Engineer: An isoleucine lies in the middle of this site, touched by two helices of our 76-residue minibinder. The target is a Beta-catenin-like protein 1 N-terminal domain-containing protein from Mesangiospermae, possibly just one domain of it.

Target: MPEAWKYSDRVKAETERMDQLELDDLEMDEEEKYNRKLESGLYTLQLIAVILGHLWCSEHPQMRARIELLLKQQKLTKKDVKDILQEYHDNIGDVDGPEEMERSQAKIQRFISAL

Starting binder: SLEEAIEKLVKHIERSRGPYAPTPAELRLVIDLVEQLYDYTDDPEKRRQLRAARRILRRRLAAAERAEARRRARRR

Folding the sequences together gives this model.
Amino acid sequence: MPEAWKYSDRVKAETERMDQLELDDLEMDEEEKYNRKLESGLYTLQLIAVILGHLWCSEHPQMRARIELLLKQQKLTKKDVKDILQEYHDNIGDVDGPEEMERSQAKIQRFISAL
Amino acid sequence: SLEEAIEKLVKHIERSRGPYAPTPAELRLVIDLVEQLYDYTDDPEKRRQLRAARRILRRRLAAAERAEARRRARRR
Repeated sequence: MPEAWKYSDRVKAETERMDQLELDDLEMDEEEKYNRKLESGLYTLQLIAVILGHLWCSEHPQMRARIELLLKQQKLTKKDVKDILQEYHDNIGDVDGPEEMERSQAKIQRFISAL
Repeated sequence: SLEEAIEKLVKHIERSRGPYAPTPAELRLVIDLVEQLYDYTDDPEKRRQLRAARRILRRRLAAAERAEARRRARRR
């Protein structure tokens, strides 16, 4: 079993709690479920993943090798980072308008494709 | 932008409290990221900002390590 980020463990635990609540007939709005995940640690993971995407796509020498070493030391994989970025991408809203939403989505997709 | 993402992360960490506050392992990861960025920037203003961020993160790491130690001692 992979040892994901500690934030990931907390997000998983919160997801399991919400799933149990729904089995007990307490319905939750999907937006509320996502917001609870963000508060349990997902937002921190998403910000870290965005930073890693920027660094991975930088043109600085040896940056990719440094990132791979960092992930290995944390027992993480590029797939873990891609999964976080995918969820972020899928939940970007249009609060700042559709053009900014599309720009943000394209940026995150570029990071995912490059990883 | 990368700078915006870093600012958001550090501010979020400063304001995080309670059961969802970052763990020592998470704080070490963020400190490593900040140190990687510091190694790659020449801009004196950005370097100053990264040093300030590192100082904040190191304070939170020490606090998180103390909190973890207290929890372990109580649970025994």

How do they meet?

Analyst: Every structure and binding effect here is inferred by computation, not observed. That isoleucine is target I51. Binder helix 1 lies along target Y43, T44, L47 and I51, a loop reaches target E39 and S40, and helix 2 stretches from target Y7 and R10 to H60. Each candidate is built on the template, meaning the best design so far.

Engineer: What happens with L9D, A25Y and D39Q?

Analyst: That candidate is predicted to bind more weakly. L9, in helix 1, rests against target L47, I48 and I51, a greasy patch ill suited to a charge. The binder adopts a different pose, with D9 pairing with target K107 and hydrogen-bonding to H54. Y25 reaches target Y7, while Q39 has no stable partner.

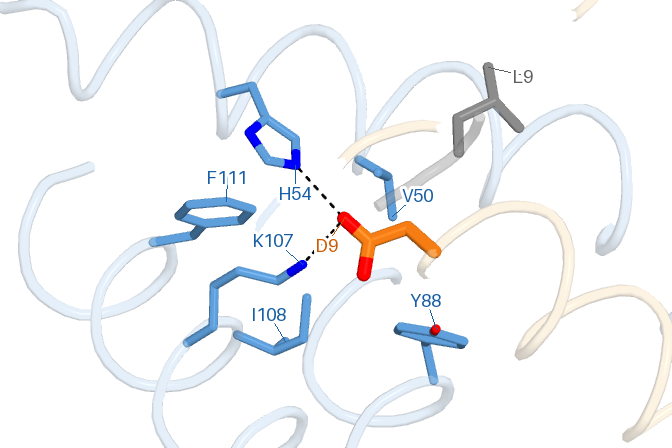
L9D near target V50, H54, Y88 and K107, with the old binder overlaid on the new pose, the old side chain gray, the new orange and target residues blue. Dashes in these pictures mark polar contacts in a single prediction; the discussion ignores those that don't recur across predictions.

Engineer: And T23E, L33V and Q36W?

Analyst: It is predicted to bind more weakly. In the loop, E23 gains a salt bridge to target K6, and in helix 2, W36 spreads over target R66, I67 and L70. But V33 only grazes target I51 and L52, which leucine covers, and D32 leaves target L70. Those losses may outweigh the gains.

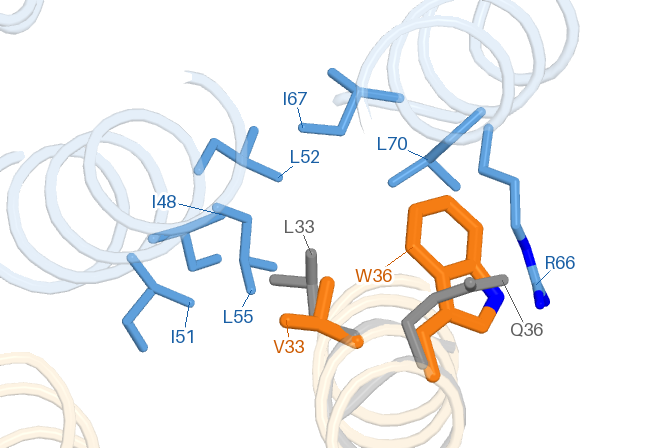
L33V and Q36W beside target I51, L52, R66, I67 and L70.

Engineer: How about I6W, K8I, Y20F and E26Q?

Analyst: This one is predicted to bind far more weakly, with no reliable placement. In the template, I6 meets target I51, K8 meets target L47, Y20 lies on target E39 and S40, and E26 pairs with target R10. Tryptophan may crowd helix 1, but no substitution can be singled out.

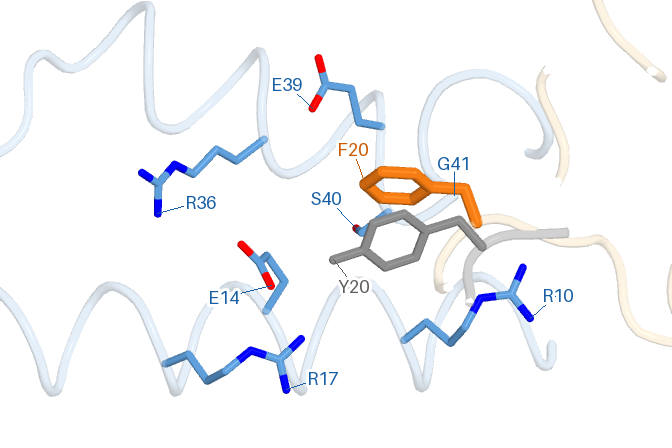
Y20F overlaid on the earlier pose, near target R10, E39 and S40.

Engineer: What do L2D and L9R do?

Analyst: With those, the design is predicted to bind far more weakly, and its position is uncertain. Both leucines touch target I51, with L2 also against target H54. Charges on this hydrophobic face of helix 1 would probably be costly to bury.

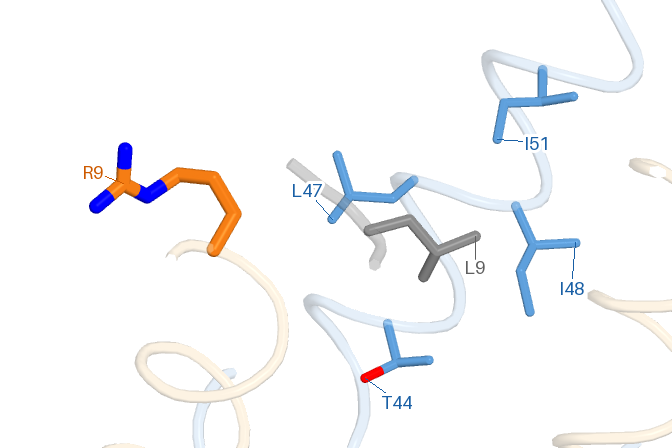
L9R overlaid on the earlier pose, among target T44, L47, I48 and I51.

Engineer: Take H12Y, E26A, L29V and Y40R.

Analyst: The candidate is predicted to bind more weakly. Y12 keeps target Y43 but loses histidine's hydrogen bond to target T44. A26 gives up the salt bridge to target R10, and V29 no longer reaches target I48. R40 retains most of tyrosine's contacts, and D32 gains a salt bridge to target R66, apparently too little to compensate.

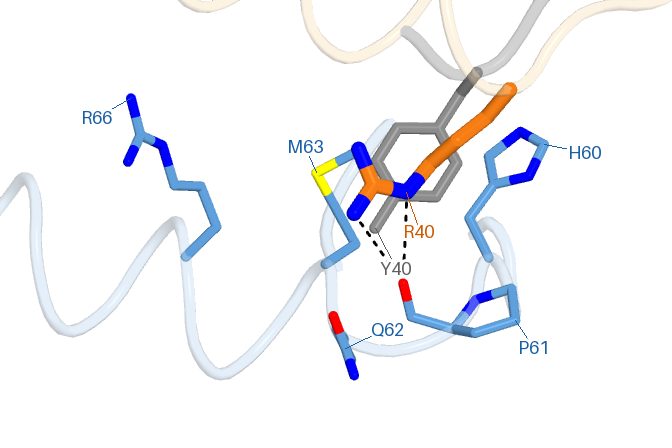
Y40R beside target H60, P61, M63 and R66.

Engineer: What about K8W, P19E and Y40N?

Analyst: It is predicted to bind far more weakly, and no dependable complex emerges. Asparagine removes the ring lying against target H60, M63 and R66, tryptophan adds bulk by target L47, and losing proline may loosen the binder's loop. Any of these could contribute.

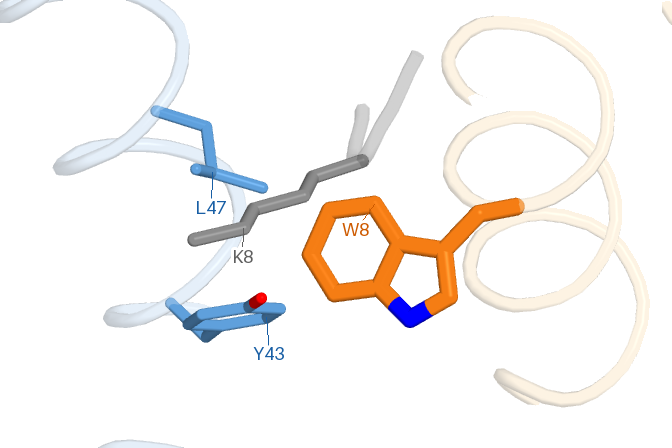
K8W overlaid on the earlier pose, by target Y43 and L47.

Engineer: And S1Q with H12N?

Analyst: This candidate is also predicted to bind far more weakly, without a trustworthy pose. S1 only brushes the target, whereas H12 sits against target Y43 and hydrogen-bonds to T44. That makes H12N the likelier cause: asparagine can form hydrogen bonds, but lacks the ring and its reach.

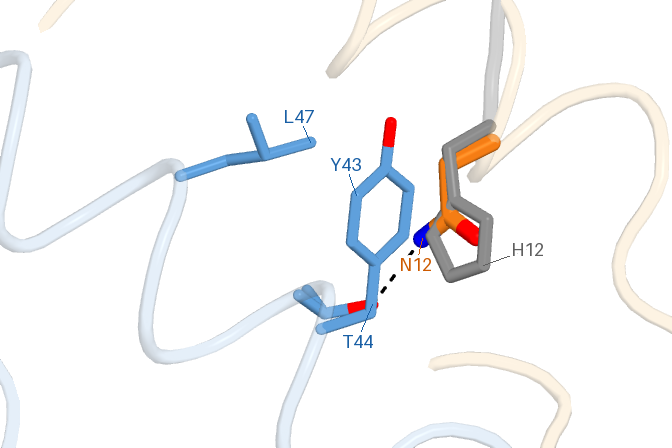
H12N beside target Y43, T44 and L47.

Engineer: How do D32N and Y40F fare?

Analyst: The design is predicted to bind more tightly and becomes the template. In helix 2, N32 keeps the contact with target L70, perhaps more comfortably without a charge. F40 stays against target H60, M63 and R66, trading a hydrogen bond to target P61 for one from its own backbone to target H60. Neither substitution is isolated, so the credit goes to the pair.

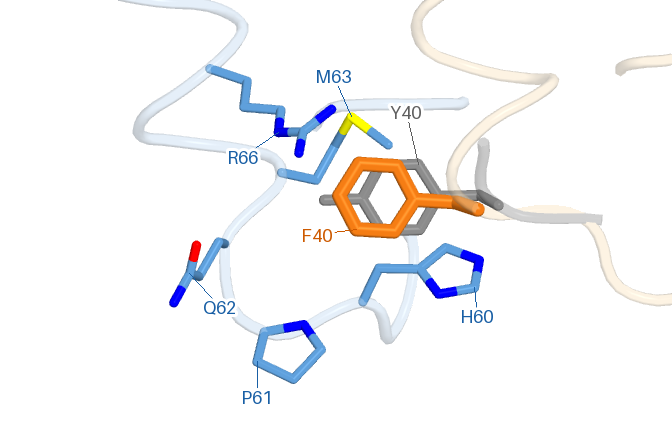
Y40F among target H60, P61, M63 and R66.

Engineer: What follows from L9E, Y20H and T23W?

Analyst: That candidate is predicted to bind far more weakly and cannot be placed with confidence. Again a charge replaces the leucine facing target L47 and I51, a plausible cause. The loop changes too, with a smaller ring by target E39 and S40 and a bulky one near R10.

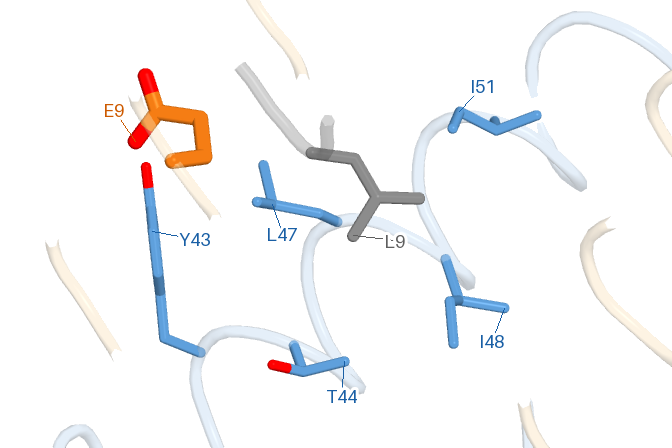
L9E overlaid on the earlier pose, near target L47, I48 and I51.

Engineer: Consider A5F and L33V.

Analyst: It is predicted to bind more weakly. F5 extends helix 1's coverage of target L47, V50 and I51, but V33 touches target I51 instead of L52 and L70. Both candidates carrying L33V fall behind despite added contacts elsewhere, suggesting that leucine's length matters.

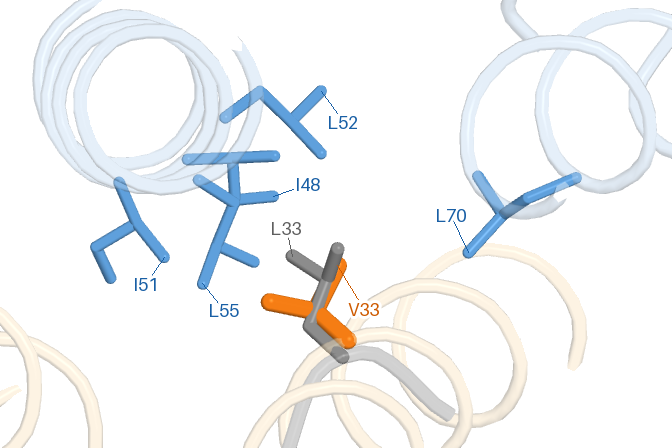
L33V among target I51, L52, L55 and L70.

Engineer: What about A5M, H12Y, E26A and V30L?

Analyst: This combination is predicted to bind far more weakly. M5 reaches target V50 and H54, but Y12 exchanges its hydrogen bond to target T44 for one to the backbone of target E39. A26 cannot pair with target R10, L30 lacks valine's contact with target I48, and L9 slips off target I51. The damage looks distributed.

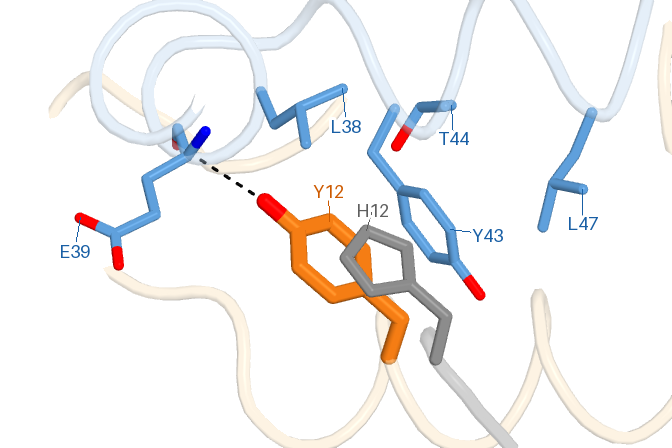
H12Y beside target E39, Y43 and T44.

Engineer: And I6P, V30L, Q36F and F40Y?

Analyst: The candidate is predicted to bind more tightly, so all four enter the template. Q36 touches and hydrogen-bonds to target R66, whereas F36 nestles among target L55, M63, R66, I67 and L70. A ring in that mostly hydrophobic patch plausibly helps, though it isn't tested alone. L30 keeps target I48, Y40 keeps only target H60, and P6, a poor helix former, loses target I51.

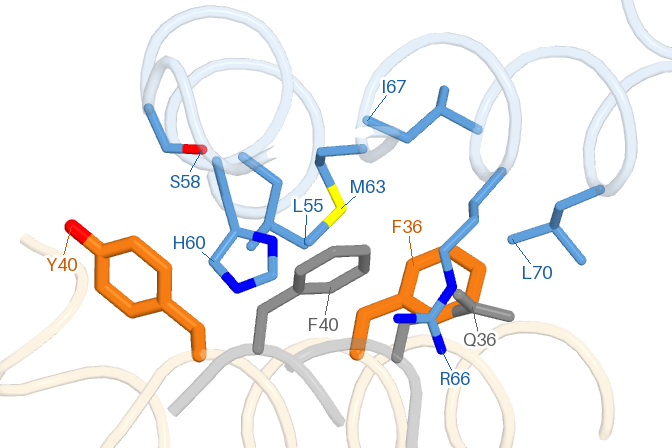
F40Y and Q36F beside target L55, H60, M63, R66, I67 and L70.

Engineer: Where do Y20D, E26I, L29H and D39Y lead?

Analyst: To a design predicted to bind far more weakly, with no settled arrangement. Two template salt bridges become impossible, E26 to target R10 and D39 to target R66. Polar histidine replaces a leucine against target I48 and L70, and D20 may be repelled by target E39.

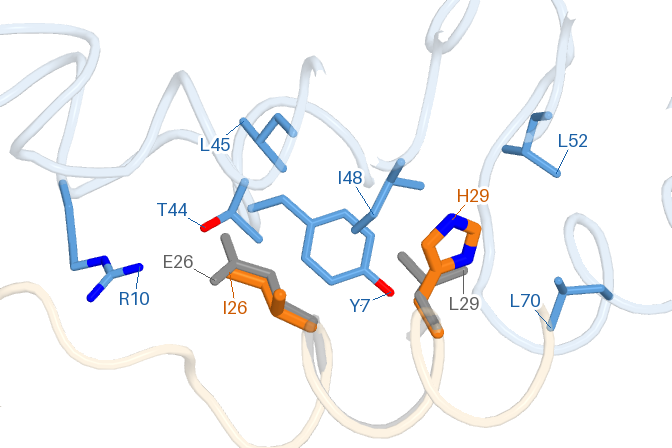
E26I and L29H overlaid on the earlier pose, near target Y7, R10, I48 and L70.

Engineer: How about L9G, R28K and L29E?

Analyst: It is predicted to bind far more weakly, and the pose is unresolved. R28K is a mild change at the rim. More likely culprits are glycine, which removes the side chain covering target L47 and I51, and glutamate, which puts a charge where L29 meets target Y7, I48, L70, Q74 and L76.

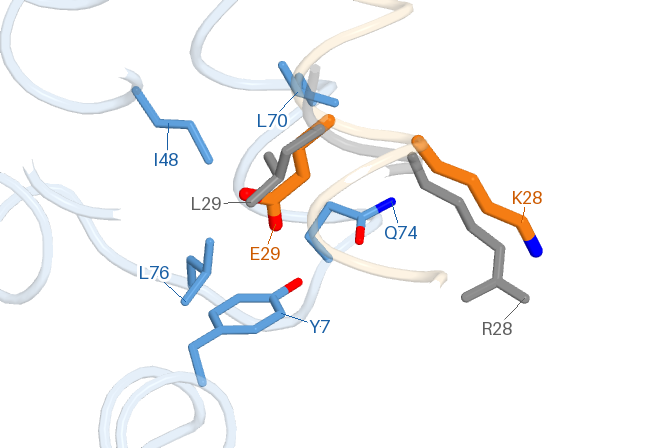
L29E and R28K overlaid on the earlier pose, by target Y7, I48, L70 and Q74.

Engineer: Take P19L, L30V, F36T and Y40L.

Analyst: This candidate is predicted to bind far more weakly. L19 preserves the backbone hydrogen bond to target R10, and L40 touches target H60 and M63. However, T36 loses target I67 and L70 despite hydrogen-bonding to R66, and V30 scarcely reaches target I48. The binder shifts, perhaps because the smaller side chains leave helix 2 poorly seated.

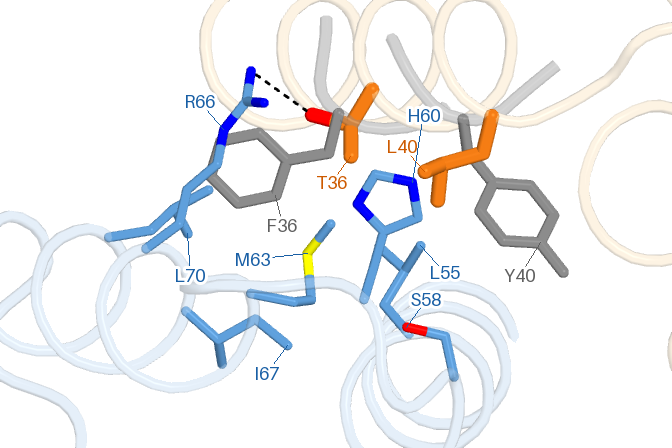
F36T and Y40L near target L55, H60, M63 and R66.

Engineer: What do K8R, V10I, E26Q and F36M give?

Analyst: A design predicted to bind more weakly. Neither R8 nor I10 holds a lasting target contact. Q26 lies against target A4, Y7 and T44 without the salt bridge, while M36 keeps target L55 and R66 but loses M63, I67 and L70. Flexible methionine may fill that patch less well than a ring.

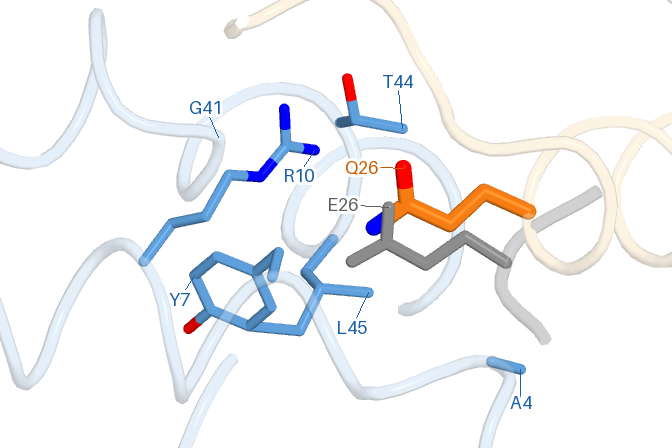
E26Q beside target A4, Y7, R10 and T44.

Engineer: And A5V, L29S and Y40T?

Analyst: It is predicted to bind far more weakly, leaving no credible geometry to inspect. Serine is probably too small and polar to replace L29 against target I48, L70 and L76. Threonine also removes the ring by target H60, and valine adds branching beside target I51.

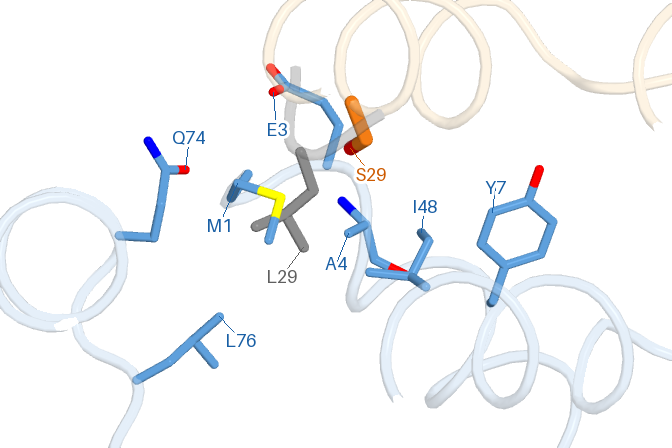
L29S near target Y7, I48, Q74 and L76.

Engineer: What about T23P with L30A?

Analyst: With that pair, the binder is predicted to bind far more weakly. Position 23 skims target R10 either way, but A30 cannot reach target I48. Elsewhere L9 loses target I51, H12 loses target L47 and Y20 loses target S40. A gap under helix 2 may loosen the interface, although proline could also alter the loop.

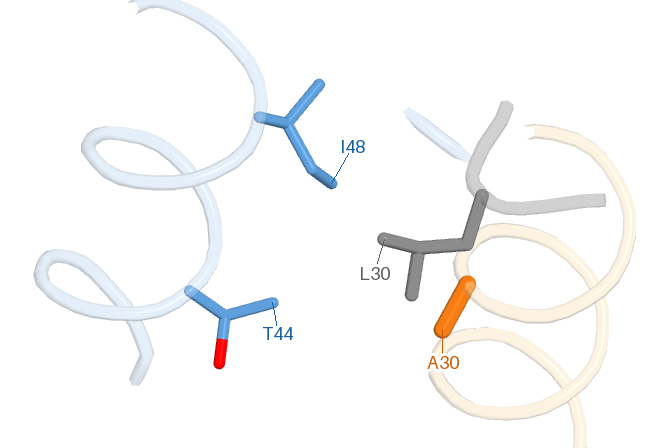
L30A beside target T44 and I48.

Engineer: How do P6I, E26Q and L37Y fare?

Analyst: This candidate is predicted to bind more tightly and becomes the template. I6 regains target I51 and suits a helix better than proline. L37 makes only glancing contacts, whereas Y37 lies against target L55, H60 and M63. The pose shifts, and Q26 meets target Y7 and I48 without the salt bridge. The added packing may explain the gain, but the contributions aren't separable.

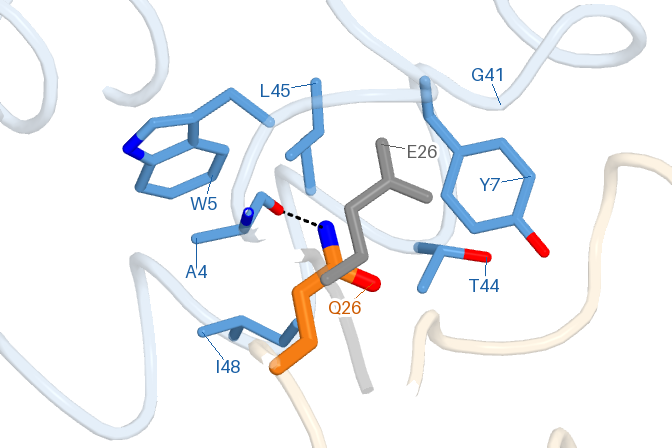
E26Q among target Y7, T44, L45 and I48.

Engineer: Which design is best overall?

Analyst: That one, predicted to bind far more tightly than the start, with a confidently modelled interface. It carries E26Q, V30L, D32N, Q36F and L37Y, while positions 6 and 40 are back to their original residues.

Final binder: SLEEAIEKLVKHIERSRGPYAPTPAQLRLLINLVEFYYDYTDDPEKRRQLRAARRILRRRLAAAERAEARRRARRR

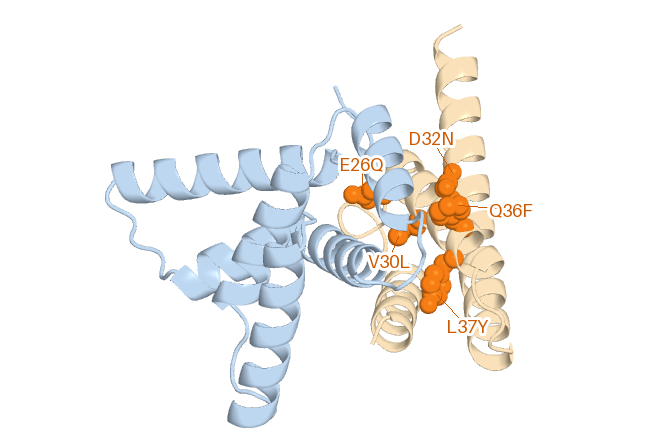
The whole final complex, with the target pale blue, the binder pale orange and side chains that differ from the start as orange spheres.

Engineer: So what does this target want from a binder?

Analyst: The predictions favor a hydrophobic core shared between two helices, with the caution that every substitution comes bundled with others. On helix 1, that means L2, I6 and L9 along target L47, I51 and L55, plus H12 hydrogen-bonding to target T44. On helix 2, they favor leucines at 29, 30 and 33 over target I48, L55, I67 and L70, then aromatic rings at 36, 37 and 40 around target H60 and M63. Neutral amides are accommodated at 26 and 32, so the salt bridge to target R10 appears dispensable in the final setting.

The predictions argue against charge or glycine at 9, replacing H12 with tyrosine or asparagine, polar residues at 29, and shrinking the side chains at 29, 30, 33 or 36. Extra contacts elsewhere do not appear to make up for lost packing in that core.